The nanobody covered a surface of strands and loops on a Peptidase S24/S26A/S26B/S26C domain-containing protein from Fusobacterium, where greasy side chains lay beside an acidic loop. All structures shown here, and every gain, loss or tie, came from computation rather than measurement.

Target sequence, possibly one domain of the protein: MDYKKQNTKLRSNLYIKYKKIPLYKRISAGYGACIDEIEDFITVPSVKEFCGDIFAITVYGDSMEDNIPDGSVVFIRRADYVAENKIGAFLINGEIFLKRVSFKENGNLLLKSDNKCYKDIEIKESDDFKTVGIYIGIFEQIEK

Starting nanobody: EVQLVESGGGLVQAGGSLRLSCVASGIILSDYQMAWYRQPPGNERDWVATILKDSTFYADSVKGRFTVSRDNAKNTLYLQMNSLEPEDTATYYCWDKSHDIWGQGTLVTVSS

Modelled complex:
Amino acid sequence: MDYKKQNTKLRSNLYIKYKKIPLYKRISAGYGACIDEIEDFITVPSVKEFCGDIFAITVYGDSMEDNIPDGSVVFIRRADYVAENKIGAFLINGEIFLKRVSFKENGNLLLKSDNKCYKDIEIKESDDFKTVGIYIGIFEQIEK
Amino acid sequence: EVQLVESGGGLVQAGGSLRLSCVASGIILSDYQMAWYRQPPGNERDWVATILKDSTFYADSVKGRFTVSRDNAKNTLYLQMNSLEPEDTATYYCWDKSHDIWGQGTLVTVSS
Repeated sequence: MDYKKQNTKLRSNLYIKYKKIPLYKRISAGYGACIDEIEDFITVPSVKEFCGDIFAITVYGDSMEDNIPDGSVVFIRRADYVAENKIGAFLINGEIFLKRVSFKENGNLLLKSDNKCYKDIEIKESDDFKTVGIYIGIFEQIEK
Repeated sequence: EVQLVESGGGLVQAGGSLRLSCVASGIILSDYQMAWYRQPPGNERDWVATILKDSTFYADSVKGRFTVSRDNAKNTLYLQMNSLEPEDTATYYCWDKSHDIWGQGTLVTVSS
């Protein structure tokens, strides 16, 4: 699918701006950087939902089902903070995880899977840990 | 011996700012989880903010107004409180998860 605009069809679309969102093959395990080889680009409208520094990644595993199925492509907005009860991307010991942020009454951080077959994660003192960003949505390809 | 001591509390008018300090002695603070809590008069202790490694987290009631930080060279955790509201009146405590110790608290009173 060509995401570029066709001039002949689209006078009403003349003022729509587009942006390209990098799709990363995987997040590097190195210095906690969320940058690895770009596999592709996803072209989206330049609307409020896609503002900011956004990237995409393919989800592996079923820990966030039913909300985010295995094999889904998701969009992440880079950020240092993820609000309670939202899904964030976190770099833990060189691997990226999608987890829902939870805080107990004592403020203790728990990273939860939406699939309740998975145990909650509490970050240990020996772990490397970094907030990568906020899950903002899933890319759904429209069947053509 | 081993203790956390909060300071910087006091009386301030609504809209004002305060910076709380939590100084550790007898231990060396790590980059692990530390947090600020507050206990409003006659109520239970509420979580305010957490710092874990380089990540910070905030209760919805203080988001955008409070900033938690630490300076390990000074063995000190900070809470910068801006745009204070009367509802922020409480005794503020710091907590160090590595050693599971609490400070004695510092009182913040915000008057209208």

Residues were numbered sequentially along each chain, not by an antibody scheme. The binder's CDR2 rested on a hydrophobic patch formed by target F103, L109 and F129, while CDR1 and CDR3 met the target loop running from E122 to D127. Each mutant was built from, and compared with, the incumbent, the best design up to that point.

## Mutant 1

Engineered into the starting design, Y32K, Q33T and S55M greatly loosened predicted binding. Binder Y32 had lain against target I123, K124 and E125, Q33 had hydrogen-bonded to the target's G107 backbone, and S55 to its T131. The mutant had no reliable pose, but losing an aromatic face and a compact hydroxyl could both have been costly.

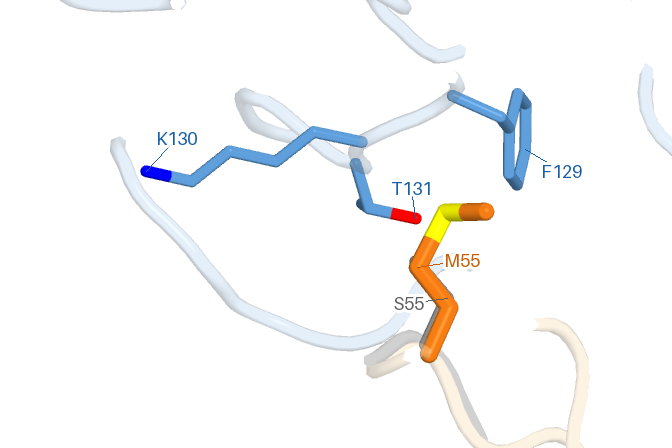
S55M laid onto the earlier pose near target F129, K130 and T131, with the old side chain gray, the new one orange and target residues blue. Here and below, any dashes link polar atoms that lie close in one sampled model; the text goes by what most predictions agree on, which may be fewer bonds.

## Mutant 2

When the binder took on S30H, L52Y and S55E, its predicted engagement was severely impaired. Binder S30 had hydrogen-bonded to target E125, and L52 had nestled against target I123 and F129. No dependable complex emerged. Tyrosine may have crowded the leucine's place, and glutamate brought charge toward the target's F129 ring.

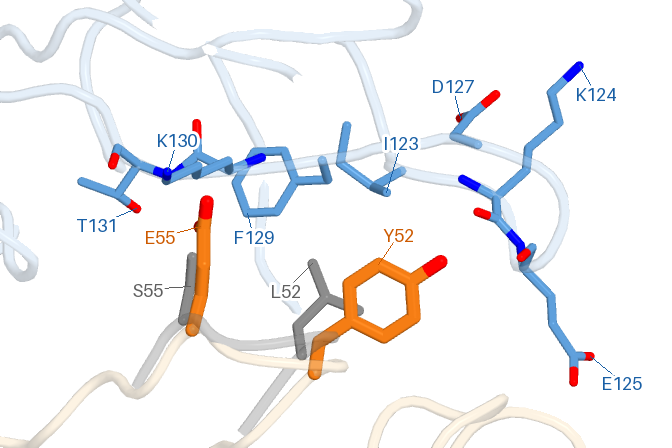
L52Y and S55E laid onto the earlier pose near target I123, F129 and T131.

## Mutant 3

The F57R and Y58N mutant's predicted affinity sank far below the incumbent's. Binder F57 had covered target F103, L109 and F129, and Y58 had leaned on target Y81. The new side chains could not be placed with certainty, but trading both rings for polar groups plausibly left that greasy surface poorly matched.

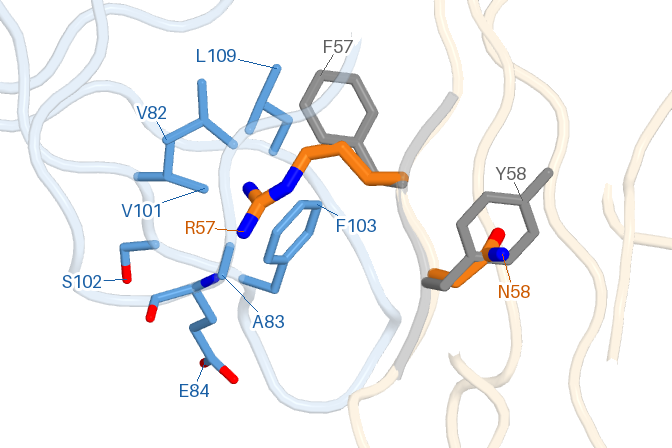
F57R and Y58N laid onto the earlier pose near target V82, F103 and L109.

## Mutant 4

What Q33H, S55Q and K97A produced was much weaker predicted binding. Binder K97 had formed a salt bridge with target E122 and a hydrogen bond with target N108, neither of which alanine could supply. With the hydrogen-bonding residues at binder positions 33 and 55 also replaced, and the pose unresolved, no single cause could be identified.

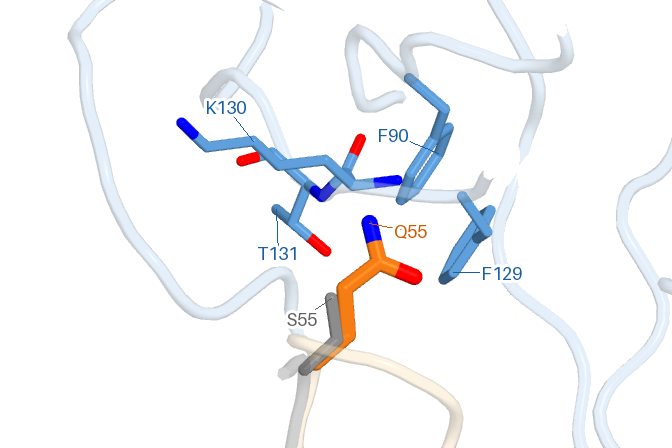
S55Q laid onto the earlier pose near target F90, F129 and T131.

## Mutant 5

The modelled complex bearing S30R, S55T and F57W was far looser than the incumbent's. Arginine might have suited target E125, threonine kept a hydroxyl for target T131, and tryptophan remained aromatic. Yet each was bulkier than its predecessor and no convincing pose appeared, suggesting that fit mattered as well as chemical class.

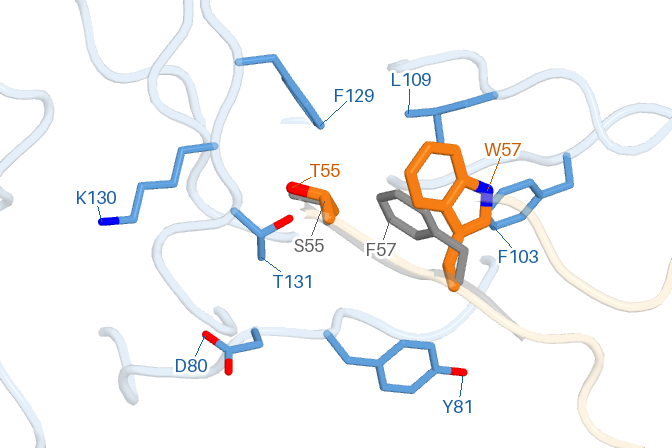
F57W and S55T laid onto the earlier pose near target F103, L109, F129 and T131.

## Mutant 6

Introduced together, S55Y and F57N sharply weakened computed binding. The pair put a ring where the binder's small serine had met target T131, and took one away from target F103, L109 and F129. The pose was uncertain, so nothing showed that one ring could stand in for the other.

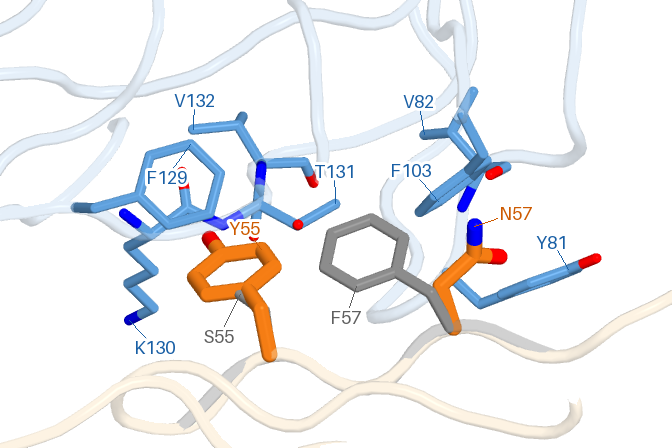
S55Y and F57N laid onto the earlier pose near target Y81, F103, F129 and T131.

## Mutant 7

Once the binder acquired S30N, T56P and K97R, its predicted engagement was enhanced. Binder N30 kept the hydrogen bond to target E125. P56 settled against target D80, which threonine had only grazed, and may have stiffened CDR2. R97 retained the salt bridge to target E122 but not the hydrogen bond to target N108, which binder Q33 now engaged in place of the target's G107 backbone. Binder D60 also came near the like-charged target E84. The credit could not be divided, and all three mutations passed into the new incumbent.

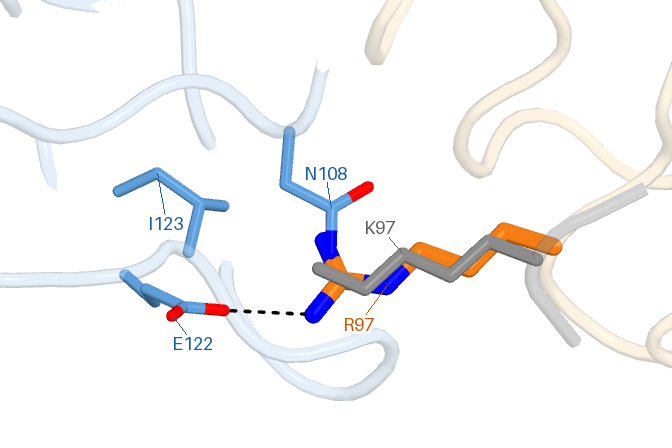
K97R beside target N108, E122 and I123.

## Mutant 8

The Y58F and S98L mutant's predicted affinity stayed roughly level with the incumbent's. Binder F58 still rested on target Y81, a contact that needed no hydroxyl. L98 exchanged serine's hydrogen bond to target E125 for packing against it, and binder N30 lost its own bond to that glutamate. New packing may have offset the polar losses. The incumbent was retained.

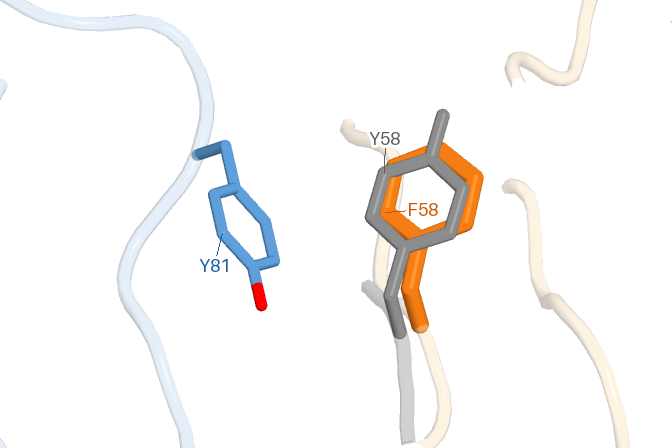
Y58F beside target Y81.

## Mutant 9

Y32Q, Q33H and F57I yielded far weaker predicted binding, with no trustworthy pose. The mutations removed the binder's tyrosine from the target's I123 loop and its glutamine from target N108. Isoleucine kept binder position 57 hydrophobic, but perhaps lacked the breadth to span target V101, F103, L109 and F129 as phenylalanine had.

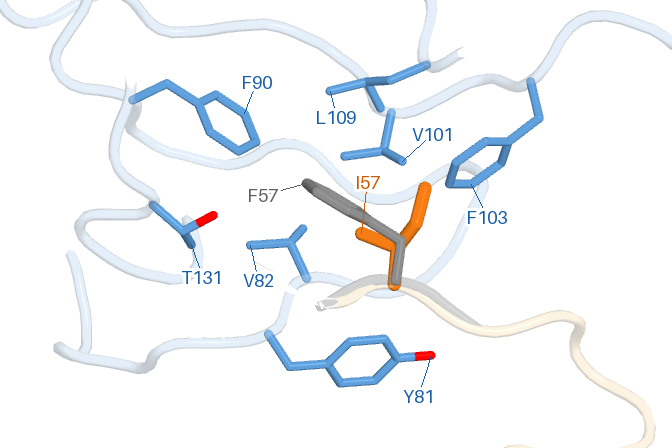
F57I laid onto the earlier pose near target V101, F103 and L109.

## Mutant 10

With S55T and R97M, the computed complex was much looser than the incumbent's. Methionine could not maintain the binder's salt bridge with target E122, and threonine added a methyl group where serine had bonded to both the backbone and side chain of target T131. The pose was unresolved, and either change might have been responsible.

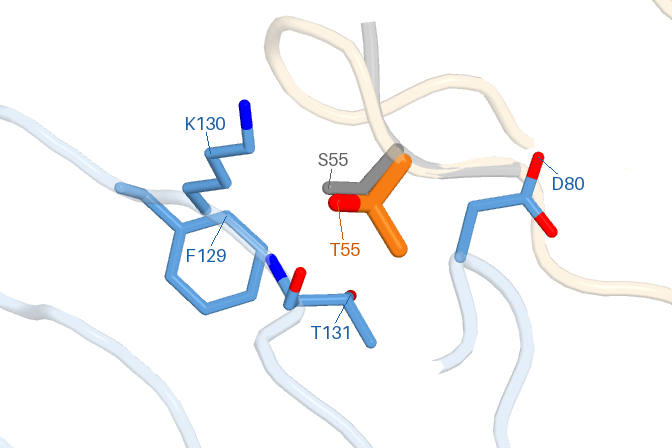
S55T laid onto the earlier pose near target F129, K130 and T131.

## Mutant 11

Built into the incumbent, N30S, Y58F and S98L tightened predicted binding. As in mutant 8, binder F58 met target Y81 and L98 met target E125. The only sequence difference from that mutant was the restored serine at binder position 30, which therefore appeared to tip the balance. The contacts did not explain why: S30 had no lasting target partner, and binder Y37 lost its packing against target N106. All three mutations were carried forward.

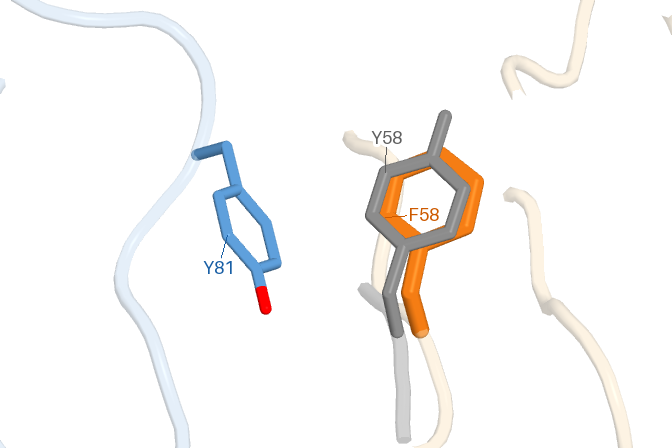
Y58F next to target Y81.

## Mutant 12

When K53E, S55T and P56L entered the binder, its predicted engagement was badly impaired. Binder K53 had hydrogen-bonded to the backbone of target E125 and D127 while lying against target F129. Glutamate lacked that donor and would be expected to repel the acidic loop. The binder's serine at target T131 and proline at target D80 went too, and no credible pose remained.

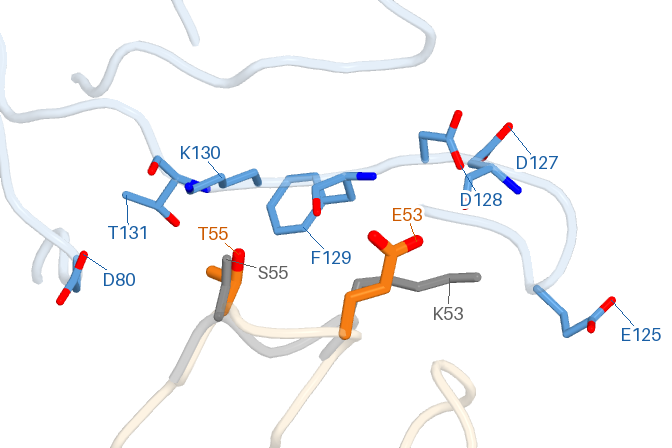
S55T and K53E laid onto the earlier pose near target E125, D127, F129 and T131.

## Mutant 13

Predicted affinity for the K53M, P56Q and F58Y mutant fell far below the incumbent's. Methionine resembled lysine's stem but could not donate hydrogen bonds to the target's E125 and D127 backbone, and glutamine replaced the rigid proline beside target D80. These were likelier causes than binder Y58, which earlier incumbents had carried, though the uncertain pose left the matter open.

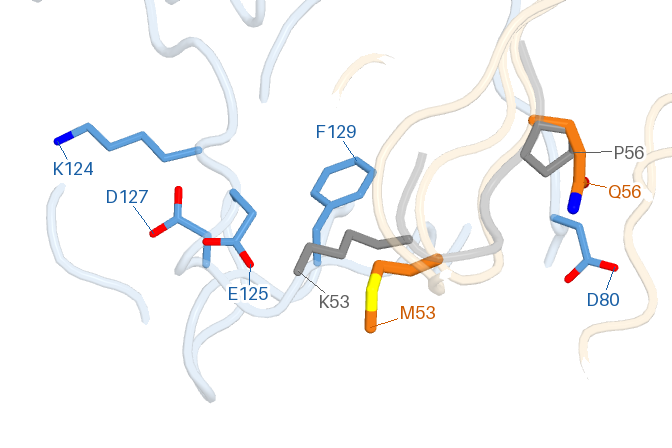
K53M and P56Q laid onto the earlier pose near target D80, E125, D127 and F129.

## Mutant 14

What M34T and D54G produced was tighter predicted binding. Neither binder position touched the target steadily before or after, so contacts offered no explanation. Glycine may have eased the CDR2 turn between K53 and S55, or removed an unhelpful charge near an acidic surface, but it was never separated from M34T. Both joined the incumbent.

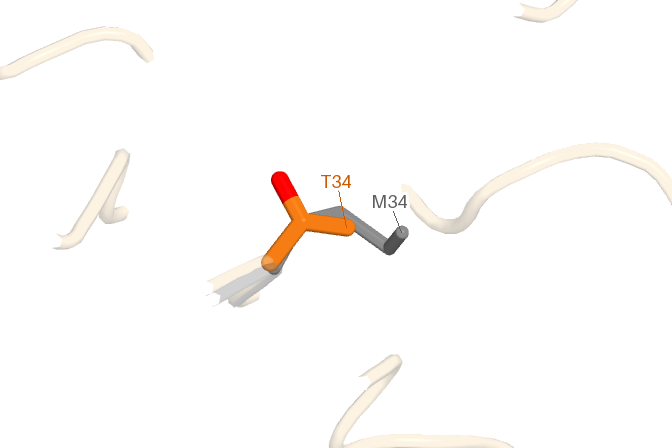
M34T, with no target residue close enough to be drawn.

## Mutant 15

The complex bearing S55Y, F57M and L98W was predicted to be far looser than the incumbent's, and the binder shifted. Binder Y55 spread across target Y81, V101, F103, L109 and F129, hydrogen-bonding to target T131 and the V82 backbone. M57 kept target F103 and L109 but exchanged F90 and F129 for G107 and N108, while W98 stayed against target E125. Meanwhile binder Y32 lost its hold on target I123 and K124. Richer local contacts apparently did not repay the disturbance elsewhere.

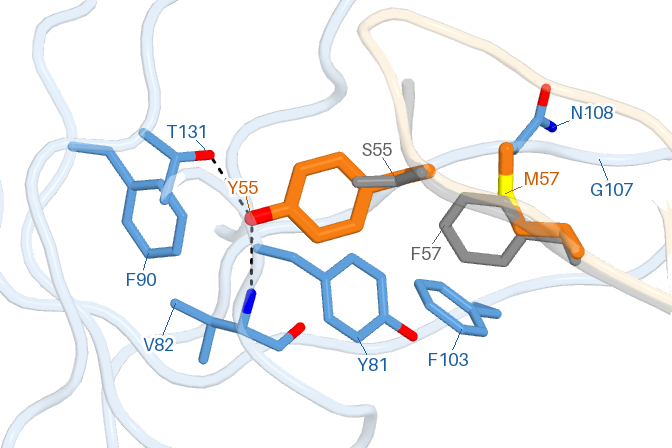
S55Y and F57M, with the old binder laid onto the new pose, near target Y81, V82, F103 and T131.

## Mutant 16

Placed in the incumbent, Y32Q, T50L and F57H greatly reduced modelled binding and left the pose in doubt. Binder T50 had only brushed target G107, and leucine may have crowded it. Histidine offered a smaller, more polar ring to target F90, F103, L109 and F129, while glutamine lacked tyrosine's broad face for the target's I123 loop.

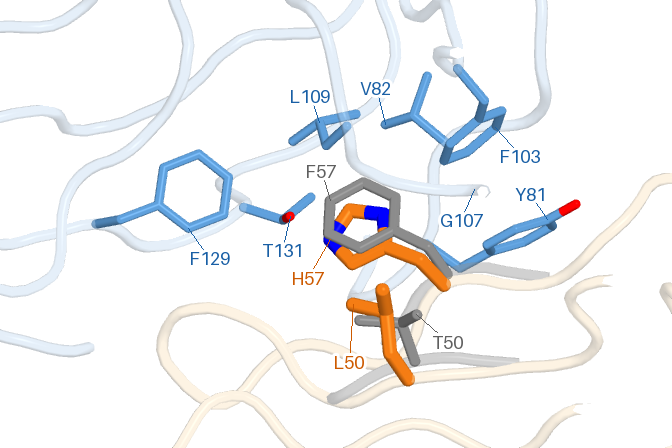
F57H and T50L laid onto the earlier pose near target F103, G107, L109 and F129.

## Mutant 17

With Y32M, K53R and R97N in the binder, predicted engagement was severely impaired, and no firm pose was found. Binder R97 by then only skimmed target N108, E122 and I123, so suspicion fell more on the other mutations. Methionine removed the ring from the target's I123 loop, and arginine, though still positive, may not have reproduced lysine's fit to the target's E125 and D127 backbone.

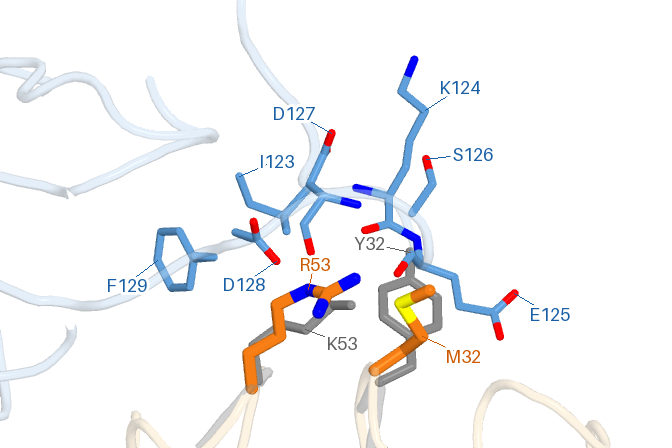
K53R and Y32M laid onto the earlier pose near target I123, E125, D127 and F129.

## The design and its target

Mutant 14 was the best overall, with a confidently modelled interface and predicted binding far better than at the start. It carried M34T, D54G, T56P, Y58F, K97R and S98L.

Final sequence: EVQLVESGGGLVQAGGSLRLSCVASGIILSDYQTAWYRQPPGNERDWVATILKGSPFFADSVKGRFTVSRDNAKNTLYLQMNSLEPEDTATYYCWDRLHDIWGQGTLVTVSS

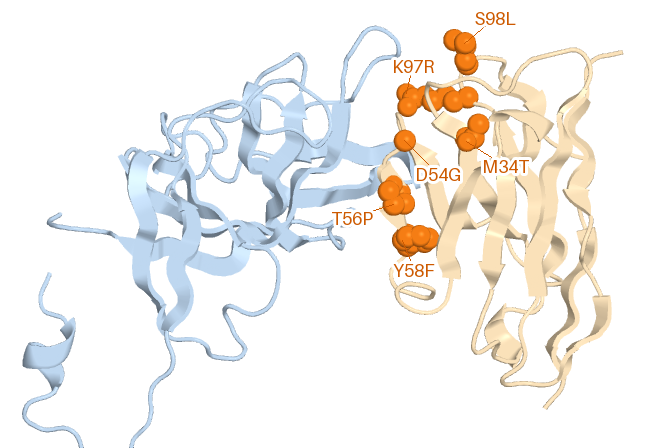
The whole final complex, with the target pale blue, the binder pale orange and side chains differing from the start as orange spheres.

The predictions favored a hydrophobic core: binder F57 over target F90, F103, L109 and F129, flanked by W47 and L52. Around it they favored Y32's ring along target I123 to E125, K53's amine at the target's E125 and D127 backbone, and a small hydroxyl at binder position 55 for target T131. Binder Q33 and Y37 added hydrogen bonds to target N108 and N106. Every mutant that replaced binder Y32, Q33, K53, S55 or F57 fared far worse, although none of these was changed alone.

The predicted gains came in combinations around that core, with proline at binder position 56 against target D80, phenylalanine at 58 against target Y81, leucine at 98 against target E125, arginine at 97, and threonine and glycine at the noncontacting 34 and 54. The predictions argued against enlarging binder S55, exchanging Y32 or F57 even for other hydrophobic residues, or giving up K53 beside the target's acidic loop.